Biochemist: The target is a STAS/SEC14 domain-containing protein from Sphingobium: MRVFSPAARGHLAFEVRERDGCVRVFGAGLWSPDEAQAHFRALEQTILKLRRERAPVRVLVNLREAAVQTAQTADLMRTWTARIYRAADRVAVVCATTLLALQIRHVANVPNLATFQDVFLAEEWIGEPDPA

The starting binder is a nanobody of 123 residues: EVQLVESGGGLVKPGGSLRLSCAASGFIDSEALTAWFRQAPGKEREFVSAINDDGITFYARSVKGRFTISRDNAKNSLYLQMNSLRAEDTAVYYCAASEDPSVSFRAENYYYWGQGTLVTVSS

A model of the two together, with the target as the first chain:
């Protein structure tokens, strides 16, 4: 008997939408500190590249499938978001639960961040023109 | 106990302007997301606009560019400035609040509601 198992998938992934360079992050479940660290390192490299070509950057983080994170992972989020994001960037985070939204607002050190319950509102805010 | 009271509704001609107010009492939470919804006759209550505790504003596409939401935390009041009014803006307008910091289109995600103020846009 042969059982095919797909390769393990991380609970965090992102892609860059080619049309406008919007970074789209997807997170599910609980992330280990190692998963979070690897994710943020890759994200930083990508954002630095995007910022050279089309600053400021727009990031949509879909956490509808994510749980509230551990204190250790939350500390990593605080540290990395402070390194990665600038005041001109725009970060929308979609949360299914109040408790996760409160954690994100407390932990993420991002000057221009908003949380949403609906992807449509997040998409709309991400797409708004930058202020003059 | 939270109470929300809307005021400022009335009859206005197309192209006109109106300013709605919402006074909150009993629940002082400048961090709560507050929003305006509206309900036209025979239709579901729909999202109009919201402002979060950081002052970031959100608008339904049908009102963007014409309506402006604002908040005065010292007066515990929420406002909706409505310009360039159209007949399809005719509805009962509701002030709503939630303790969730996240914005939502969905009326069921708001737990505190005012009684509504009628806006009629008619020739």

How does it sit on the target?

Structural biologist: Its CDR3 lies along the target strand carrying T115 and F116, with binder V103 pairing backbone to backbone and neighboring residues reaching the helices on either side. In CDR2, I56 and F58 rest against target W125, while D53 and D54 form salt bridges with target R105. Framework residues R61 and K64 pair with target E124 and E128. Numbering runs sequentially along each chain, without an antibody scheme. The structures and all effects on binding come from computation, so they are presumably sensible estimates, but none is a measurement.

Biochemist: What does the first trial, S102Q, do?

Structural biologist: Binder S102 hydrogen bonds to target T115 and fits against T115, F116 and Q117. With glutamine, predicted affinity is far lower than for the start, our baseline. No reliable binding arrangement emerges, and I suspect the longer side chain lacks room beside the strand.

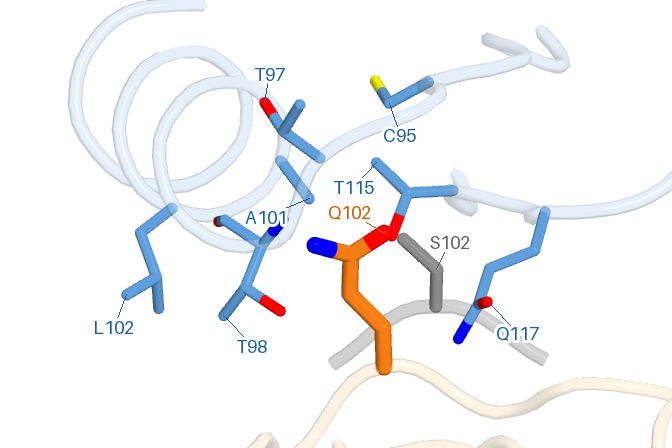
Binder S102Q overlaid on the baseline pose, with the old side chain gray, the new one orange and target residues, including T98, T115 and Q117, blue. These views use one predicted model apiece and draw its polar contacts as dashes; the text goes by what most predictions agree on, which may be fewer bonds.

Biochemist: What about Y59F/V103Y?

Structural biologist: Binder Y59 has no consistent target contact, whereas V103 pairs with the backbone of target T115 and Q117 and leans on F116. Together the mutations give much lower predicted affinity, and the nanobody cannot be placed with confidence. A bulky tyrosine could disturb the backbone pairing, but neither mutation is tested alone.

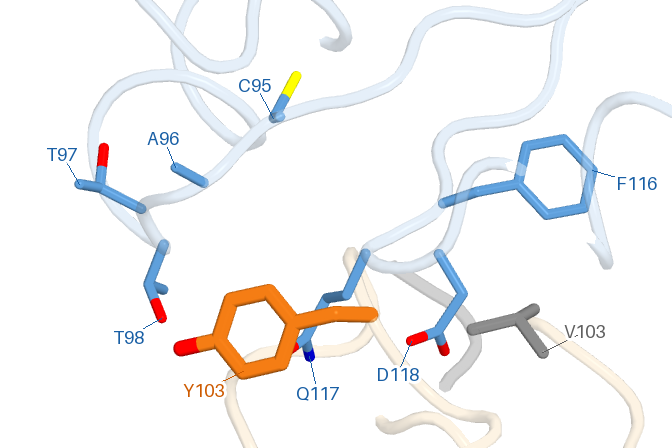
Binder V103Y overlaid on the baseline pose near target F116, Q117 and D118.

Biochemist: How does D100Q fare?

Structural biologist: Binder D100 sits against target T98 and hydrogen bonds to it and to Q117. Predicted affinity is lower with glutamine. The pose is too uncertain to read new contacts, though a short, charged acceptor may suit those polar partners better than a longer amide.

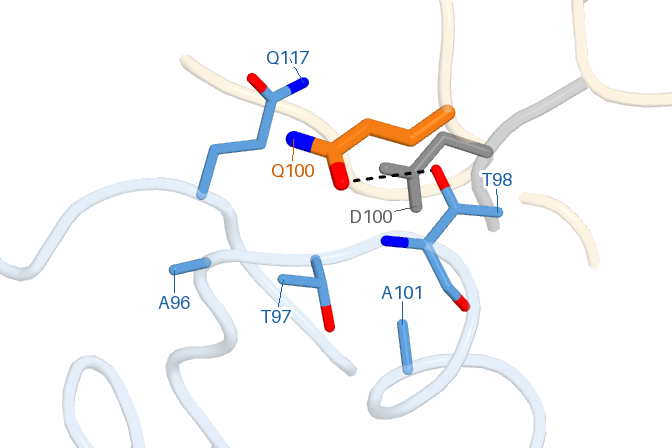
Binder D100Q beside target T98 and Q117.

Biochemist: And next door, P101D?

Structural biologist: Binder P101 nestles against A101, L102 and R105 on a target helix, and its backbone hydrogen bonds to target T115. Aspartate makes predicted affinity far lower, leaving no dependable pose. Burying a charge against alanine and leucine is probably costly, and the loop also loses proline's rigidity.

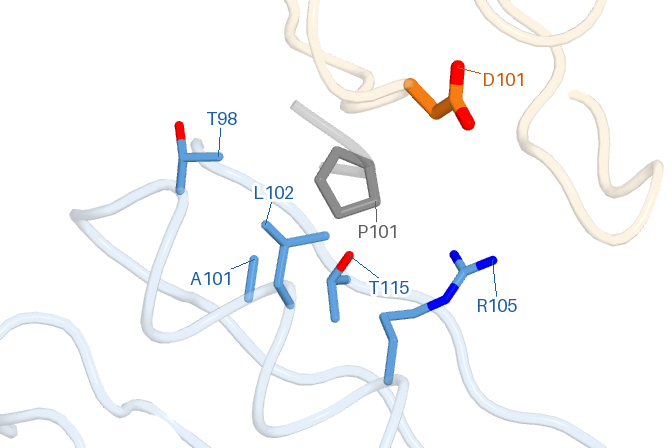
Binder P101D overlaid on the baseline pose near target A101, L102 and R105.

Biochemist: What happens with P101L?

Structural biologist: This replaces the same helix-facing proline with a nonpolar residue. Predicted affinity is lower than the baseline's, and the placement is again uncertain. Hydrophobicity alone seems insufficient, so the ring's compact shape or its restraint on the backbone may matter.

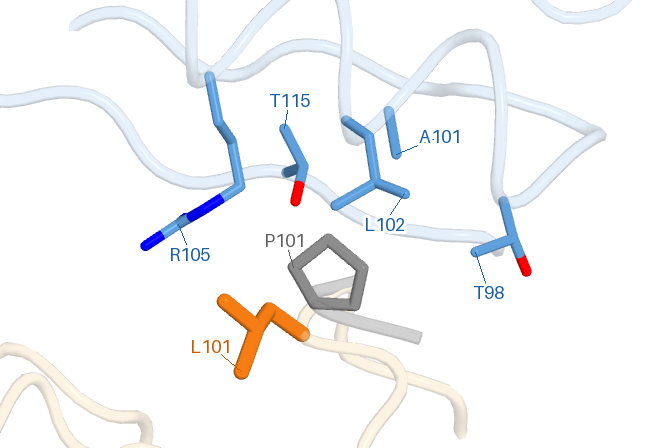
Binder P101L with target A101, L102, R105 and T115.

Biochemist: Back at the serine, what does S102F give?

Structural biologist: It removes the hydroxyl from the residue that bonds to target T115 and lies along F116 and Q117. The result is much lower predicted affinity, with no convincing complex. Since polar glutamine and aromatic phenylalanine both fare badly, size is the likely shared problem.

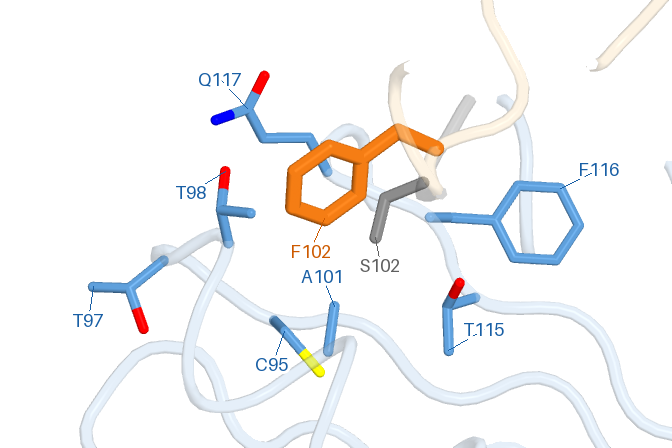
Binder S102F among target T98, T115, F116 and Q117.

Biochemist: In CDR2, what comes of D53W?

Structural biologist: Binder D53 makes a salt bridge with target R105. Predicted affinity is higher with tryptophan, and D53W joins the baseline. The ring lies against R105, which binder E31 now touches too, while binder D54 and P101 lose their contacts with that arginine. A broad aromatic face can suit arginine's flat charged group and long stem, which plausibly outweighs the lost salt bridges.

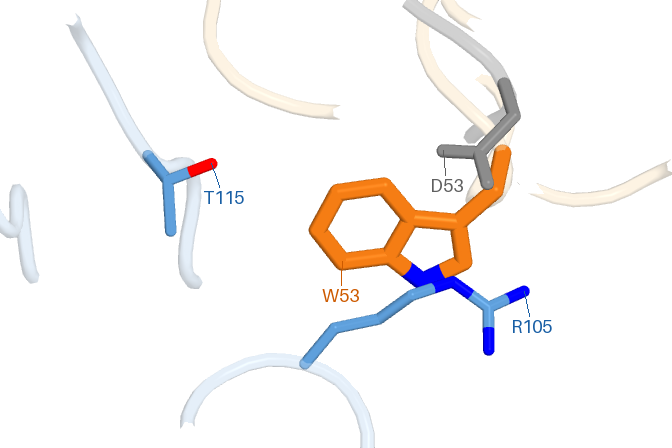
Binder D53W next to target R105 and T115.

Biochemist: On that baseline, what about D29I/F105M?

Structural biologist: Binder D29, in CDR1, makes no lasting target contact, and F105 rests on target L121. The pair has higher predicted affinity, so both mutations carry forward. I29 also lacks a steady contact, while M105 touches target F120 and L121 and bonds through its backbone to D118. Binder W53 reaches target L102, binder D54 regains its bridge to target R105, and the P101 backbone bonds to target T115, though binder E31 leaves R105. Flexible methionine may fit this patch better, but the credit cannot be divided.

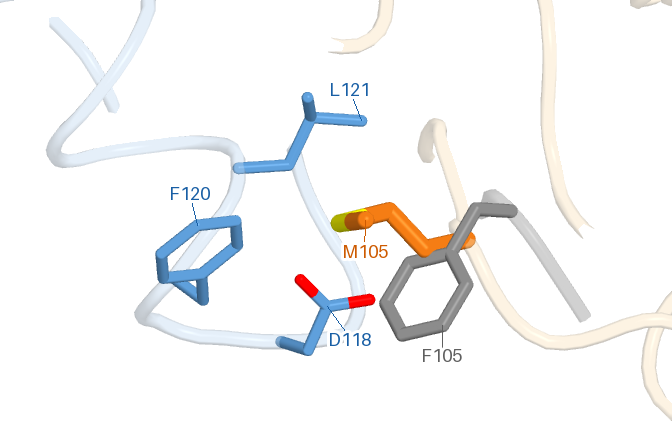
Binder F105M beside target D118, F120 and L121.

Biochemist: What does M105R do from there?

Structural biologist: The methionine has those contacts with target D118, F120 and L121. Predicted affinity is about the same with arginine, so the baseline keeps M105. The new side chain still lies against F120 and L121, although the backbone bond to D118 is gone. Its long aliphatic stem probably stands in for methionine.

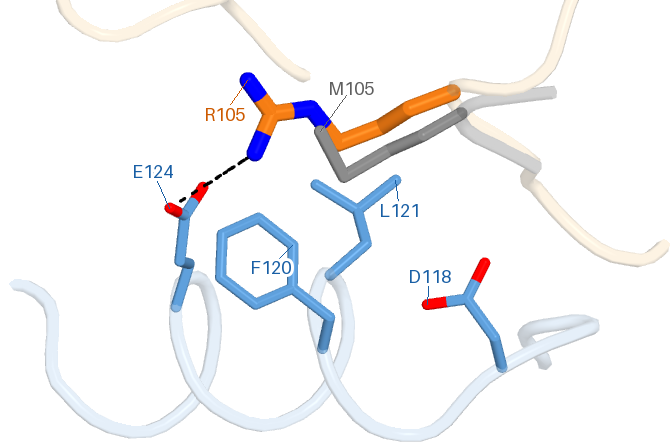
Binder M105R with target D118, F120, L121 and E124.

Biochemist: And arginine elsewhere, as F58R?

Structural biologist: Binder F58 covers target A114, F116 and W125. Here predicted affinity is far lower, and no trustworthy pose remains. That nonpolar, largely aromatic patch presumably suits a phenyl ring and offers little compensation for burying a charge.

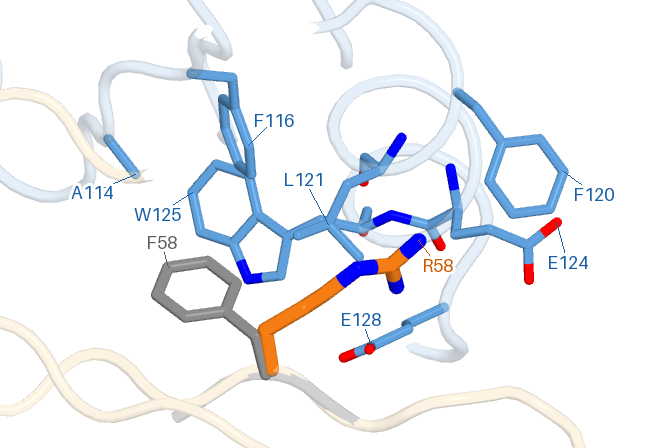
Binder F58R overlaid on the baseline pose near target A114, F116 and W125.

Biochemist: How does S104H compare?

Structural biologist: In the baseline, binder S104 touches target Q117. Histidine brings much lower predicted affinity. With the placement unresolved, I can only infer that the ring crowds the target loop or changes the shape of CDR3.

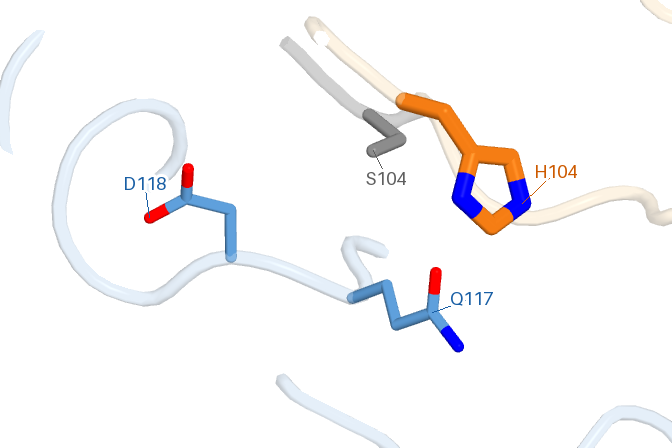
Binder S104H beside target Q117 and D118.

Biochemist: What is the effect of D100Y?

Structural biologist: At this stage binder D100 contacts target T98 and hydrogen bonds to it. Predicted affinity comes out far lower. Tyrosine still touches T98 but loses the bond. Binder W53 also parts from target L102, and binder S102 loses a backbone bond to target Q117. Taken with D100Q, this suggests the site prefers aspartate's short reach and perhaps its charge.

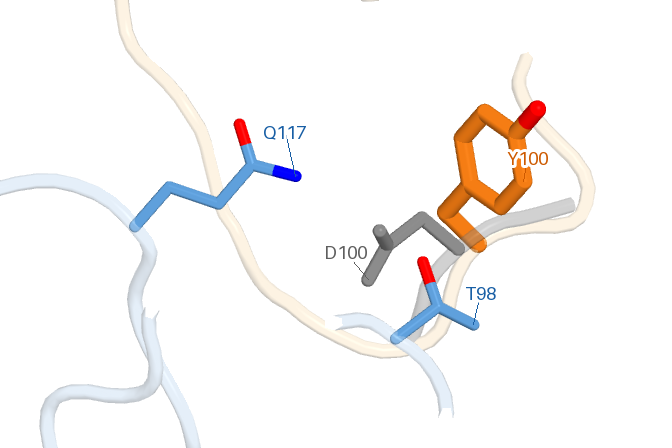
Binder D100Y with target T98 and Q117.

Biochemist: What about D54N?

Structural biologist: Binder D54 is salt bridged to target R105. Asparagine gives higher predicted affinity and becomes part of the baseline. It hydrogen bonds to the backbone of target V110, P111 and L113 and rests on P111. Binder W53 trades target L102 for L113 and T115, the binder E31 backbone bonds to target R105, and binder S102 loses touch with target Q117. The likely advantage is that an amide can donate hydrogen bonds to backbone carbonyls, which a carboxylate cannot.

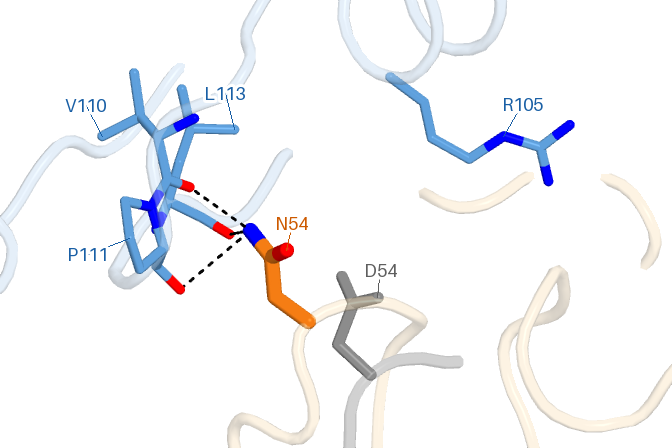
Binder D54N among target R105, V110, P111 and L113.

Biochemist: How does P101L behave in this background?

Structural biologist: The proline now sits against target A101 and L102. With leucine, predicted affinity is far lower. L101 touches target L102 and R105 and makes a backbone bond to T115, and other CDR3 residues gain contacts with target Q117. However, the A101 contact disappears, and binder N54 loses its bond to target V110 and its packing against P111. As before, proline's shape seems important, and added contacts need not mean a better fit.

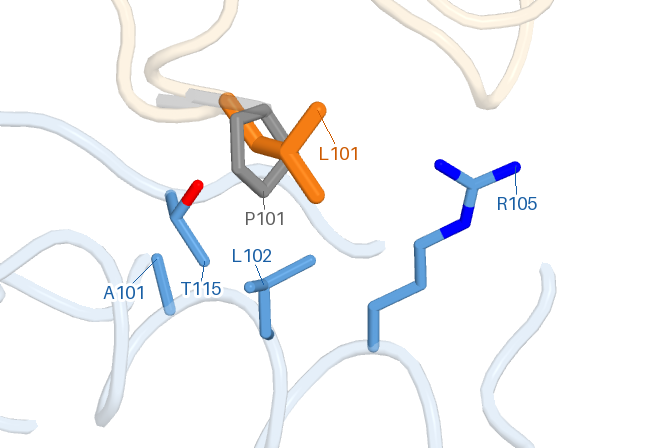
Binder P101L near target A101, L102, R105 and T115.

Biochemist: What happens with I56T/E99S?

Structural biologist: Binder I56 lies against target N112, L113 and W125, while E99 only grazes target L102. This variant has much lower predicted affinity and no well-defined pose. Lost nonpolar packing at position 56 is a plausible cause, but this trial cannot separate the mutations.

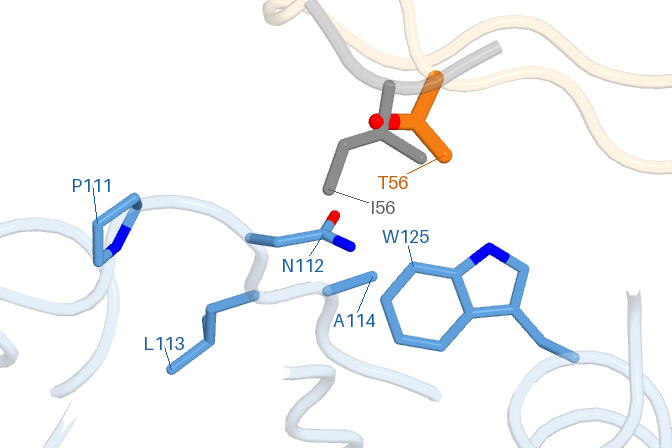
Binder I56T, from I56T/E99S, with target N112, L113 and W125.

Biochemist: And I56T alone?

Structural biologist: Isoleucine starts from the same contacts with target N112, L113 and W125. Predicted affinity is again far lower, so this mutation suffices, while the effect of E99S stays unknown. Threonine keeps only W125. Binder W53 loses target L113 and T115, and binder N54 loses its bond to target V110, although CDR3 gains contacts with target Q117. Isoleucine's larger nonpolar surface probably helps seat the surrounding CDR2 loop.

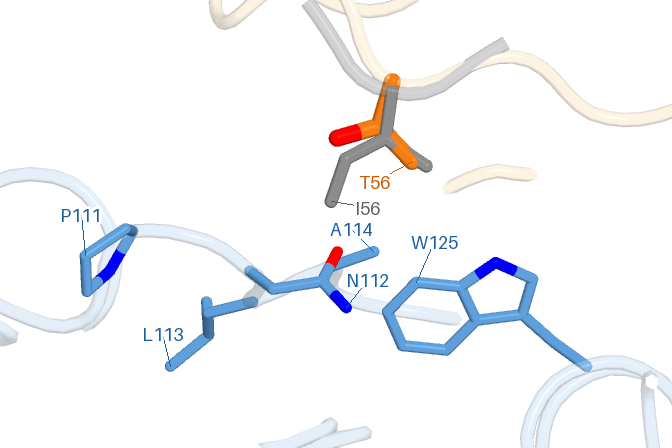
Binder I56T near target P111, N112, L113 and W125.

Biochemist: What does M105R give with N54 present?

Structural biologist: In this baseline, binder M105 touches target L121. Predicted affinity is essentially unchanged, and methionine stays. Arginine keeps the L121 contact and adds a salt bridge to target E124. That bridge may be too exposed to water to yield a net benefit.

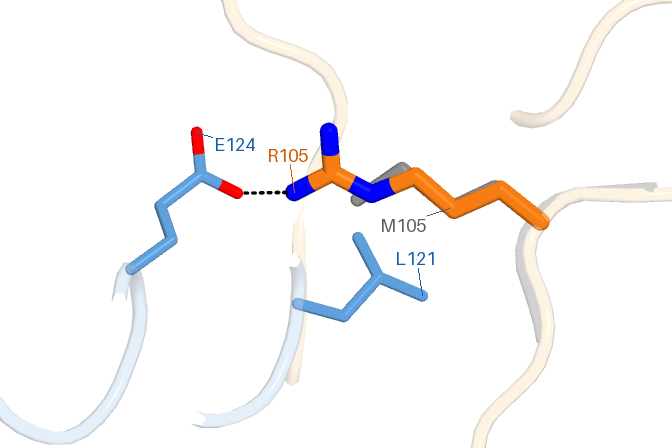
Binder M105R beside target L121 and E124.

Biochemist: Which design ranks best overall?

Structural biologist: The one carrying D29I/D53W/D54N/F105M. Its predicted affinity is far higher than the start's, and its interface is modelled with confidence. Its sequence is: EVQLVESGGGLVKPGGSLRLSCAASGFIISEALTAWFRQAPGKEREFVSAINWNGITFYARSVKGRFTISRDNAKNSLYLQMNSLRAEDTAVYYCAASEDPSVSMRAENYYYWGQGTLVTVSS

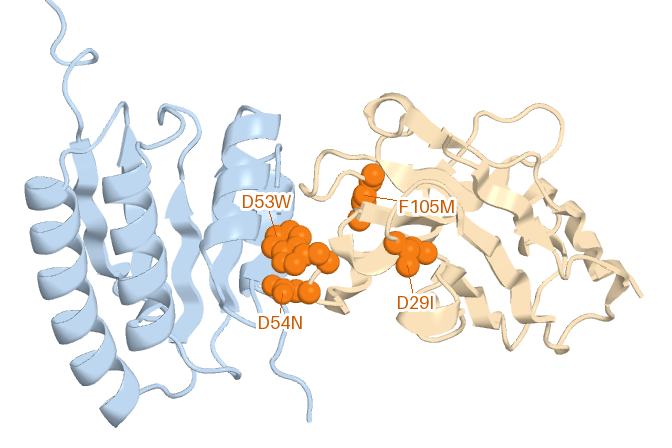
The whole final complex, with the target pale blue, the binder pale orange and side chains that differ from the start as orange spheres.

Biochemist: So what does this target want from a binder?

Structural biologist: In CDR2, the predictions favor an aromatic W53 against target R105 and an amide at 54 for the backbone of target V110, P111 and L113. They also favor nonpolar I56 and F58 over the patch formed by target L113, F116 and W125, and disfavor a smaller polar residue at 56 or a positive charge at 58.

In CDR3, they favor a close fit of compact residues: D100 bonding to target T98, P101 against target A101 and L102, serines at 102 and 104, and V103 pairing with the backbone of target T115. Avoid enlarging this stretch or replacing its proline, bearing in mind that the evidence at 103 comes only from a double mutation. Binder position 105 is more permissive, with methionine or arginine supplying a long side chain over target L121 at similar predicted affinity.